The starting design is a nanobody set against a TfoX N-terminal domain-containing protein from the Parcubacteria group. Every structure and outcome here is computed, so the binding effects may be believable but remain unmeasured.

Target: MSTSAEYTDYVLDQLSSLGVIHTSKMFGGVLLIIYGTQLGVIIEDILYFKVTAPELQTKLQTQGSQQFTYTRKDKEEPVVIKNWWSVPEEILEDRDKVVDLANITLGREDL

Starting nanobody: QVQLVESGGGLVQPGRSLRLSCAASGYDDGLDMMAWYRQAPGKQRELVASILDDGSSNYADSVKGRFTISRDNGKNTVYLQMNSLKPEDTAVYYCNVNLGSYWGQGTQVTVSS

The two are predicted to dock like this:
């Protein structure tokens, strides 16, 4: 279980217009931080953003987004980390769309 | 009402130790992931250590072997034992729950000779 450097570099390039993004290792993944705020996490080559607005969560779900989960060895059901939602591939592939989504989640733009 | 209260900071000489505590309250969801971040003057807040509710932990390279994160699930409290402190550890330390957007006031750690 790991996140590839190639995928991480791709994500950082797609988000480069946001500013300087710092990365930190975290449980087999990569945490993305911008201006001291959690922007995203990459786990198993899937990018997740912190999405708290219910309307936006619903919109992303219709595009195939799923909540971030992880599996504990002492439980059969996955643990869901609330408000972290995968960025659909069609959004990630479009630099303008993924930057727009990031700015909304950072509170820089309204939905 | 979500609340995070950090404590245990102080002014210490290099090589000494401090133990930070953070009490979390008001979270309706579980406290699945707890973490310590720090922010030095003029720098971005950075992740220092994180811990899951099963005790699994992860550390920034700069603190591995010197810092230990732990938690008491009965008290909804996360700790950071900081040994062999260096001047570059000087920062305000913040705890965080579930990669959330709420941040308390933090606790100042100053390492100076």
């Amino acid at each position: 279980m790991s996140t590839s450097a190639e995928y991480t570099d791709y994500v950082l390039d797609q988000l480069s217009s946001l500013g300087v993004i710092h990365t930190s290792k975290m449980f087999g993944g990569v945490l993305l931080i911008i201006y001291g705020t959690q922007l995203g996490v990459i786990i198993e080559d899937i990018l997740y953003f912190k999405v708290t607005a219910p309307e936006l969560q619903t919109k992303l779900q219709t595009q195939g987004s799923q909540q971030f989960t992880y599996t504990r060895k002492d439980k059969e059901e996955p643990v869901v980390i609330k408000n972290w939602w995968s960025v659909p591939e069609e959004i990630l592939e479009d630099r303008d769309k993924v930057v727009d989504l990031a700015n909304i989640t950072l509170g820089r733009e309204d939905l | 009402q979500v609340q995070l209260v950090e404590s245990g900071g102080g002014l210490v000489q290099p090589g000494r130790s401090l133990r930070l505590s953070c009490a979390a309250s008001g979270y309706d969801d579980g406290l699945d992931m707890m973490a310590w971040y720090r922010q030095a003057p003029g720098k971005q807040r950075e992740l220092v250590a994180s811990i899951l509710d099963d005790g699994s932990s992860n550390y920034a390279d700069s603190v591995k072997g010197r810092f230990t994160i732990s938690r008491d699930n009965g008290k909804n409290t996360v700790y950071l034992q900081m040994n062999s402190l260096k001047p570059e550890d000087t920062a305000v330390y913040y705890c965080n729950v579930n990669l959330g957007s709420y941040w308390g006031q933090g606790t100042q750690v100053t390492v100076s000779s």

Numbering runs sequentially along each chain, without an antibody scheme. The nanobody's framework lies across target strands bearing Leu31, Ile33 and Gln38. CDR1 and CDR2 meet the target's Phe27 loop, Arg72 and Lys82, while CDR3 reaches its Lys50 and Trp84. Each mutant is built on and compared with the reference, the best design so far. Replacements are always in the nanobody.

## Mutant 1

Q: Methionine 33 to phenylalanine, leucine 52 to methionine and leucine 99 to valine alter residues touching target Met26, Phe27, Tyr70 and Trp84. What happens?

A: Predicted binding is greatly reduced. No reliable pose emerges, so the contacts cannot identify a cause.

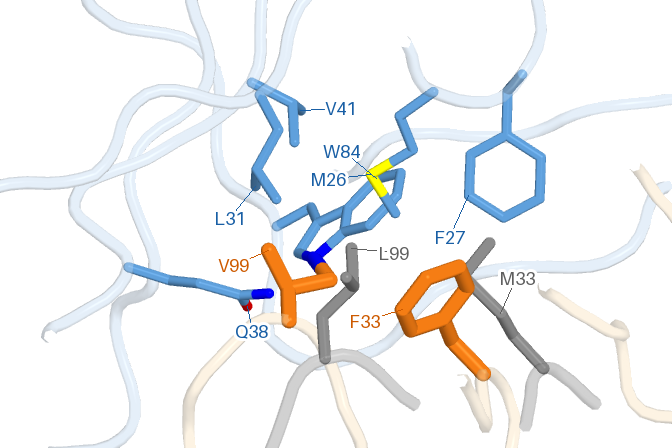
Leucine 99 to valine and methionine 33 to phenylalanine near target Met26, Phe27 and Trp84, with old side chains gray, new ones orange and target residues blue. Throughout, dashed lines are the polar contacts of just the one model drawn; only those that persist from model to model count as bonds in the text.

## Mutant 2

Q: Asp53 forms a salt bridge with target Arg72, and Leu99 contacts target Met26 and Trp84. How do aspartate 53 to isoleucine and leucine 99 to isoleucine fare?

A: The mutant ranks far worse, and its placement is uncertain. Either the lost charge or the branching near the backbone could matter.

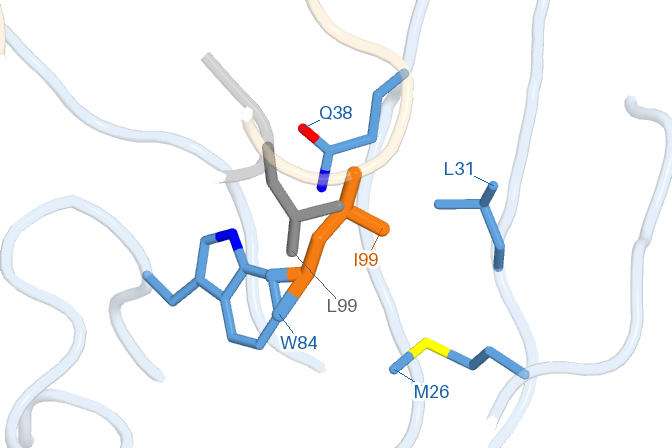
Leucine 99 to isoleucine near target Met26 and Trp84.

## Mutant 3

Q: What about asparagine 58 to serine, asparagine 98 to arginine and glycine 100 to aspartate? Asn58 hydrogen-bonds to target Lys25's backbone, Asn98 grazes target Trp84, and Gly100's backbone bonds to target Gln38 and Lys50.

A: The set is computed to be very unfavorable. Without a dependable pose, blame cannot be assigned.

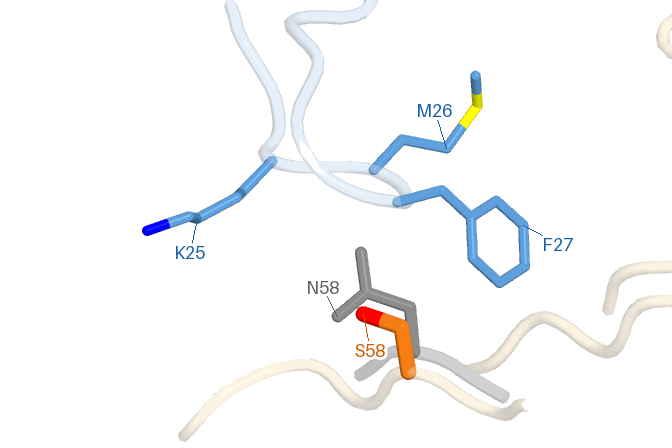
Asparagine 58 to serine near target Lys25, Met26 and Phe27.

## Mutant 4

Q: Met33 rests against target Met26 and Phe27, and Ser57 brushes Phe27. What follows from methionine 33 to leucine with serine 57 to threonine?

A: Predicted binding is improved, making this the reference. Leu33 keeps Phe27, Thr57 remains peripheral, and nanobody Asn58 gains target Met26. The less flexible leucine may suit this hydrophobic patch, though neither replacement is isolated.

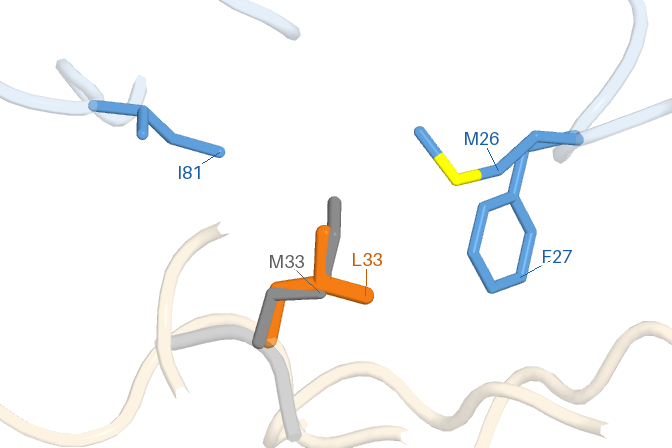
Methionine 33 to leucine near target Met26 and Phe27.

## Mutant 5

Q: In CDR2, Asp53 pairs with target Arg72. How does aspartate 53 to tyrosine do alone?

A: It ranks worse. Tyrosine lies against Arg72 without a salt bridge, and nanobody Asp29 loses its own to target Lys82. In this pose, charge pairing seems worth more than the ring.

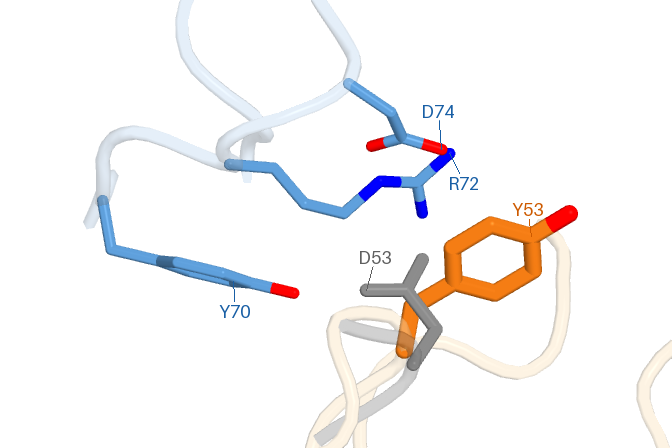
Aspartate 53 to tyrosine near target Tyr70 and Arg72.

## Mutant 6

Q: Asp54 sits near the like-charged target Asp74, and Ser56 skims target Phe27. What do aspartate 54 to arginine and serine 56 to threonine bring?

A: The mutant is less likely to bind, by the model. Thr56 meets Phe27 more fully, but Arg54 approaches target Lys73, possibly trading one repulsion for another.

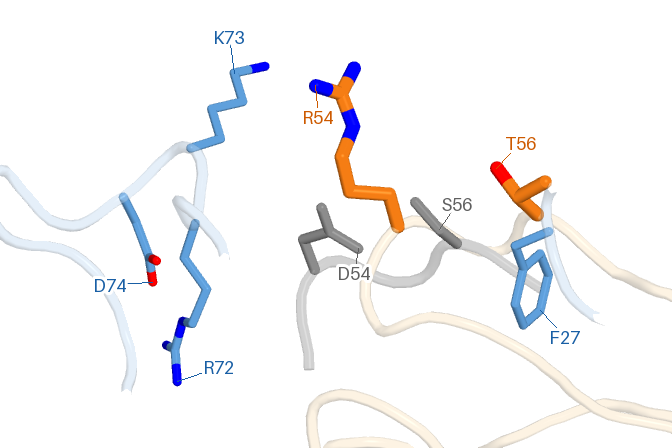
Aspartate 54 to arginine and serine 56 to threonine near target Phe27, Lys73 and Asp74.

## Mutant 7

Q: Asn58 bonds to target Lys25's backbone and touches Met26 and Phe27. What does asparagine 58 to glycine do?

A: Predicted binding is reduced. The hydrogen bond disappears and nanobody Ser50 loses target Phe27. A new salt bridge from nanobody Asp61 to target Lys25 apparently cannot compensate.

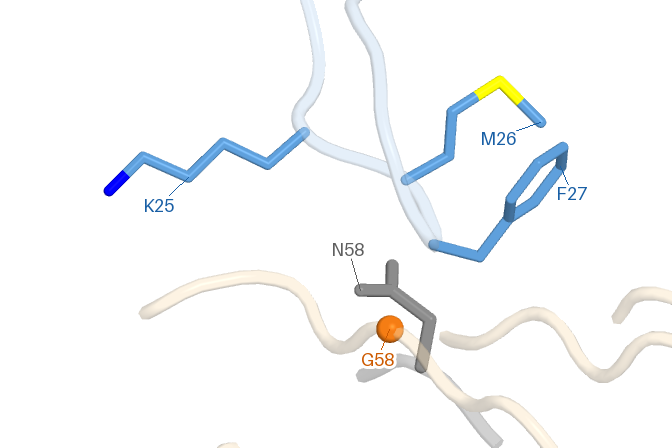
Asparagine 58 to glycine near target Lys25, Met26 and Phe27.

## Mutant 8

Q: Consider aspartate 32 to histidine, leucine 52 to phenylalanine and aspartate 54 to glutamate. The originals lie, respectively, by target Val79, by Phe27 and Tyr70, and near Asp74. What results?

A: Predicted binding is essentially unchanged, and the reference stays. His32 hydrogen-bonds to target Tyr70 and Val80's backbone, both new rings reach target Ile81, and Glu54 finds no lasting partner. Losing the Lys82 salt bridge and some framework contacts may offset these gains.

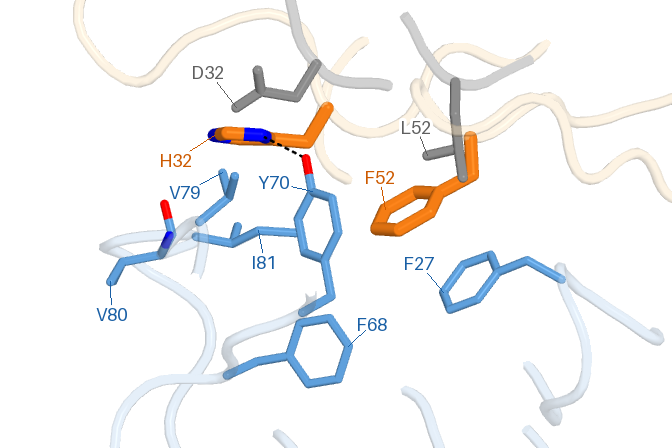
Aspartate 32 to histidine and leucine 52 to phenylalanine near target Phe27, Tyr70 and Ile81.

## Mutant 9

Q: Asp29 pairs with target Lys82, Ile51 grazes target Phe27, and Leu99 touches target Met26 and Trp84. How do aspartate 29 to alanine, isoleucine 51 to tryptophan and leucine 99 to methionine fare?

A: They rank far worse, with no trustworthy pose. Tryptophan might crowd the nanobody's own fold, but the contacts offer no explanation.

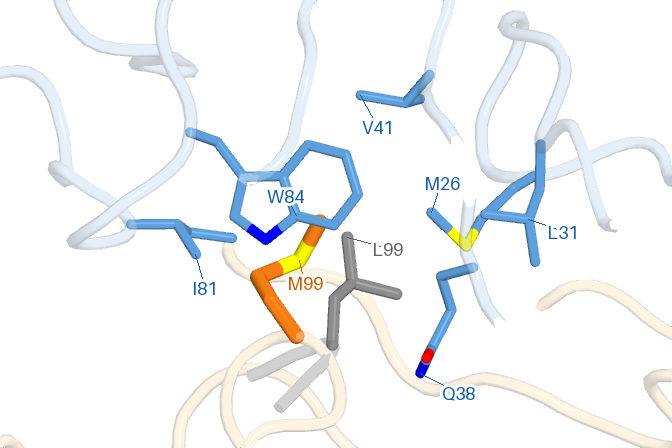
Leucine 99 to methionine, laid onto the earlier pose, near target Met26 and Trp84.

## Mutant 10

Q: Leu52 and Asn58 flank target Phe27, while Asp54 neighbors target Asp74. What comes of leucine 52 to tyrosine, aspartate 54 to glutamate and asparagine 58 to valine?

A: Predicted binding is sharply reduced and the pose is unresolved. Glu54 was tolerated in mutant 8, so suspicion leans toward the other two.

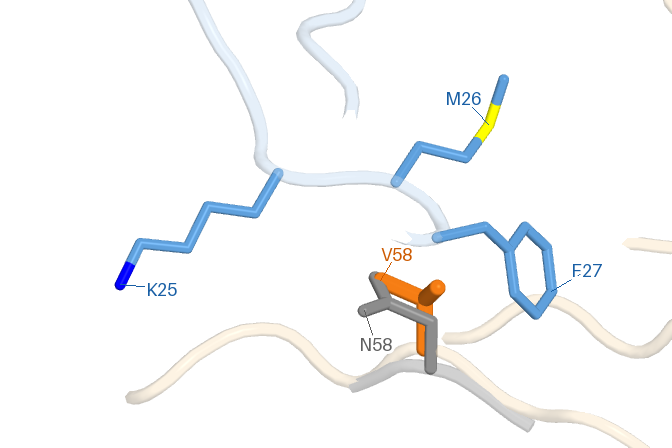
Asparagine 58 to valine, laid onto the earlier pose, near target Lys25 and Phe27.

## Mutant 11

Q: Leu33 touches target Phe27, Asn58 bonds to target Lys25's backbone, and Asn96 bonds to target Gln38. What about leucine 33 to methionine, asparagine 58 to phenylalanine and asparagine 96 to histidine?

A: The model finds this mutant much less likely to bind and cannot place it firmly. Rings may fit poorly where small amides made hydrogen bonds.

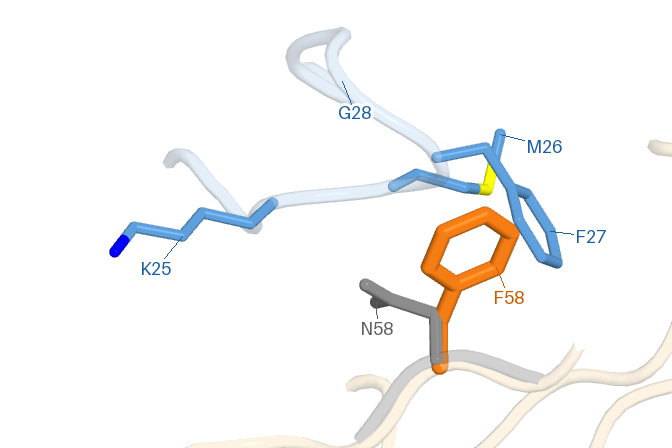
Asparagine 58 to phenylalanine, laid onto the earlier pose, near target Lys25 and Phe27.

## Mutant 12

Q: Aspartate 29 to asparagine, aspartate 53 to glutamate and leucine 99 to tyrosine alter the partners of target Lys82, Arg72, and Met26 with Trp84, respectively. What happens?

A: The combination is computed to be unfavorable. The pose shifts, and Tyr99 reaches target Met1, Leu31 and Ile43 but leaves Trp84. Glu53 retains its salt bridge, while Asn29 has none. The new contacts presumably fail to repay those lost.

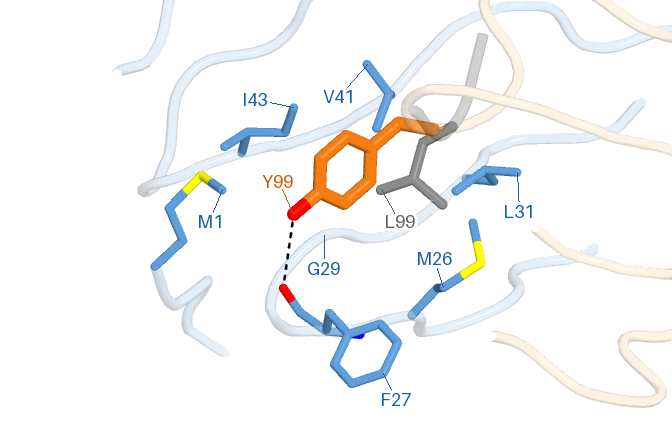
Leucine 99 to tyrosine, with the old binder laid onto the new pose, near target Met26, Leu31 and Ile43.

## Mutant 13

Q: Asn58 still engages target Lys25, Met26 and Phe27. How does asparagine 58 to serine do by itself?

A: It ranks better and becomes the reference. Serine hydrogen-bonds to Phe27's backbone, and nanobody Asp61 pairs with target Lys25. Glycine allowed that pairing too, so serine's advantage may be combining small size with a hydrogen bond. Mutant 3's trouble probably lay in its other replacements.

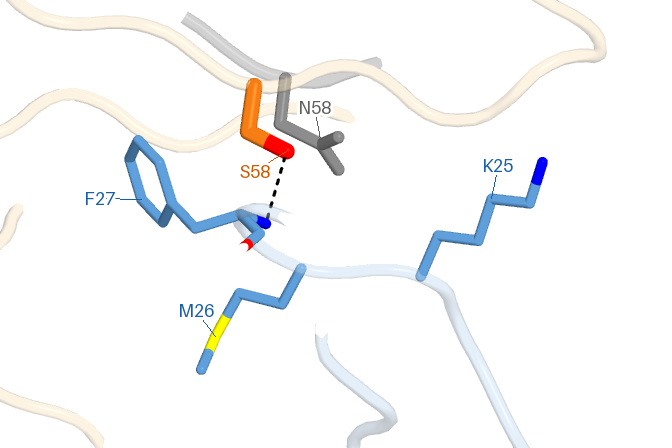
Asparagine 58 to serine near target Lys25, Met26 and Phe27.

## Mutant 14

Q: Asp32 only brushes target Val80 and Ile81, Asp53 pairs with target Arg72, and Ser58 bonds to target Phe27's backbone. What do aspartate 32 to phenylalanine, aspartate 53 to tyrosine and serine 58 to glycine yield?

A: Predicted binding is improved, giving a new reference. The pose shifts, with Phe32 nestled among target Ile43, Phe68, Tyr70, Ile81 and Trp84. Tyr53 lies against target Tyr70 and Arg72, and Gly58 makes little contact. Tyr53 and Gly58 each ranked worse alone earlier, so filling the hydrophobic pocket plausibly drives the gain, though Phe32 is never tested separately.

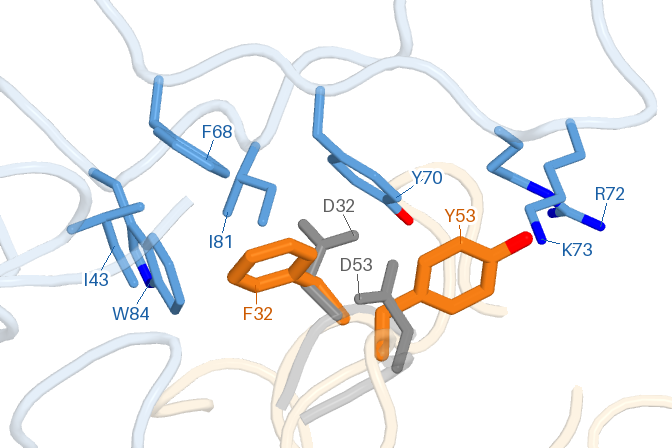
Aspartate 32 to phenylalanine and aspartate 53 to tyrosine, with the old binder laid onto the new pose, near target Phe68, Tyr70, Arg72 and Trp84.

## Mutant 15

Q: Leu52 now sits against target Met26, Gly28 and Ile43. What does leucine 52 to tyrosine do here?

A: It ranks far worse. Tyrosine touches target Met26 and Gly29 but loses Ile43, and nanobody Asp29 and Ser56 each lose a hydrogen bond. Phenylalanine was tolerated in the earlier pose, so the hydroxyl or a tighter space may be responsible.

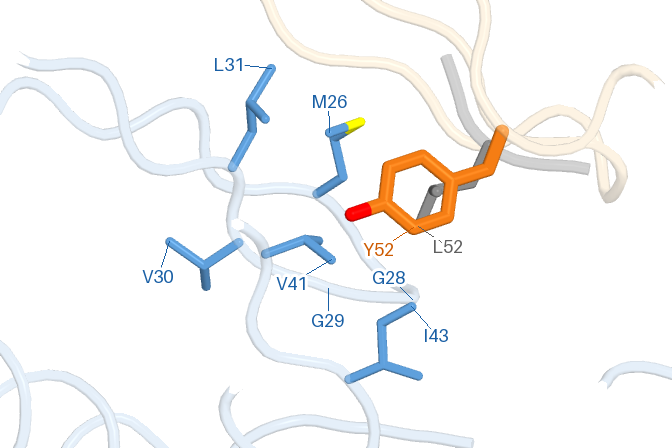
Leucine 52 to tyrosine near target Met26, Gly29 and Ile43.

## Mutant 16

Q: Phe32 fills the target's pocket, Tyr53 meets target Tyr70 and Arg72, and Asn98 contacts target Ile81 and Trp84. How do phenylalanine 32 to aspartate, tyrosine 53 to aspartate and asparagine 98 to aspartate fare?

A: They are computed to be strongly unfavorable, leaving no credible pose. Charges probably suit this largely hydrophobic surface poorly.

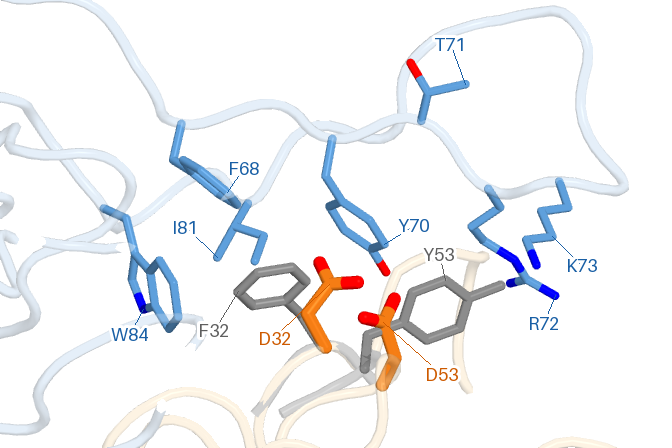
Phenylalanine 32 and tyrosine 53 to aspartate, laid onto the earlier pose, near target Tyr70, Arg72 and Trp84.

## What the target wants

Mutant 14 is the best design, ranking far better than the start with a confidently predicted interface. It carries Phe32, Leu33, Tyr53, Thr57 and Gly58.

Final nanobody: QVQLVESGGGLVQPGRSLRLSCAASGYDDGLFLMAWYRQAPGKQRELVASILYDGSTGYADSVKGRFTISRDNGKNTVYLQMNSLKPEDTAVYYCNVNLGSYWGQGTQVTVSS

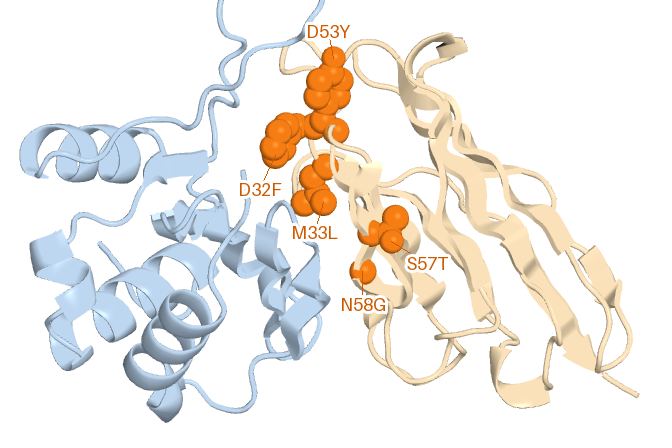
The final complex, with the target pale blue, the binder pale orange and side chains differing from the start as orange spheres.

The predictions favor an aromatic residue at nanobody position 32, in the pocket lined by target Phe68, Tyr70, Ile81 and Trp84, with leucines at 33 and 52 against target Met26. Position 58 does best small: serine in the earlier pose, glycine alongside Phe32. Position 53 prefers aspartate to tyrosine beside target Arg72 in the earlier pose, but accepts tyrosine in the later one.

They also favor keeping nanobody Asn98, Leu99 and Ser101, which hydrogen-bond around target Gln38, Lys50 and Trp84, and framework Tyr37 and Leu47 against the target's strands. Tyrosine at 52 is the clearest thing to avoid. Replacing Leu99, charging position 98 and putting hydrophobic bulk at 58 also look risky, though these are seen only in combinations.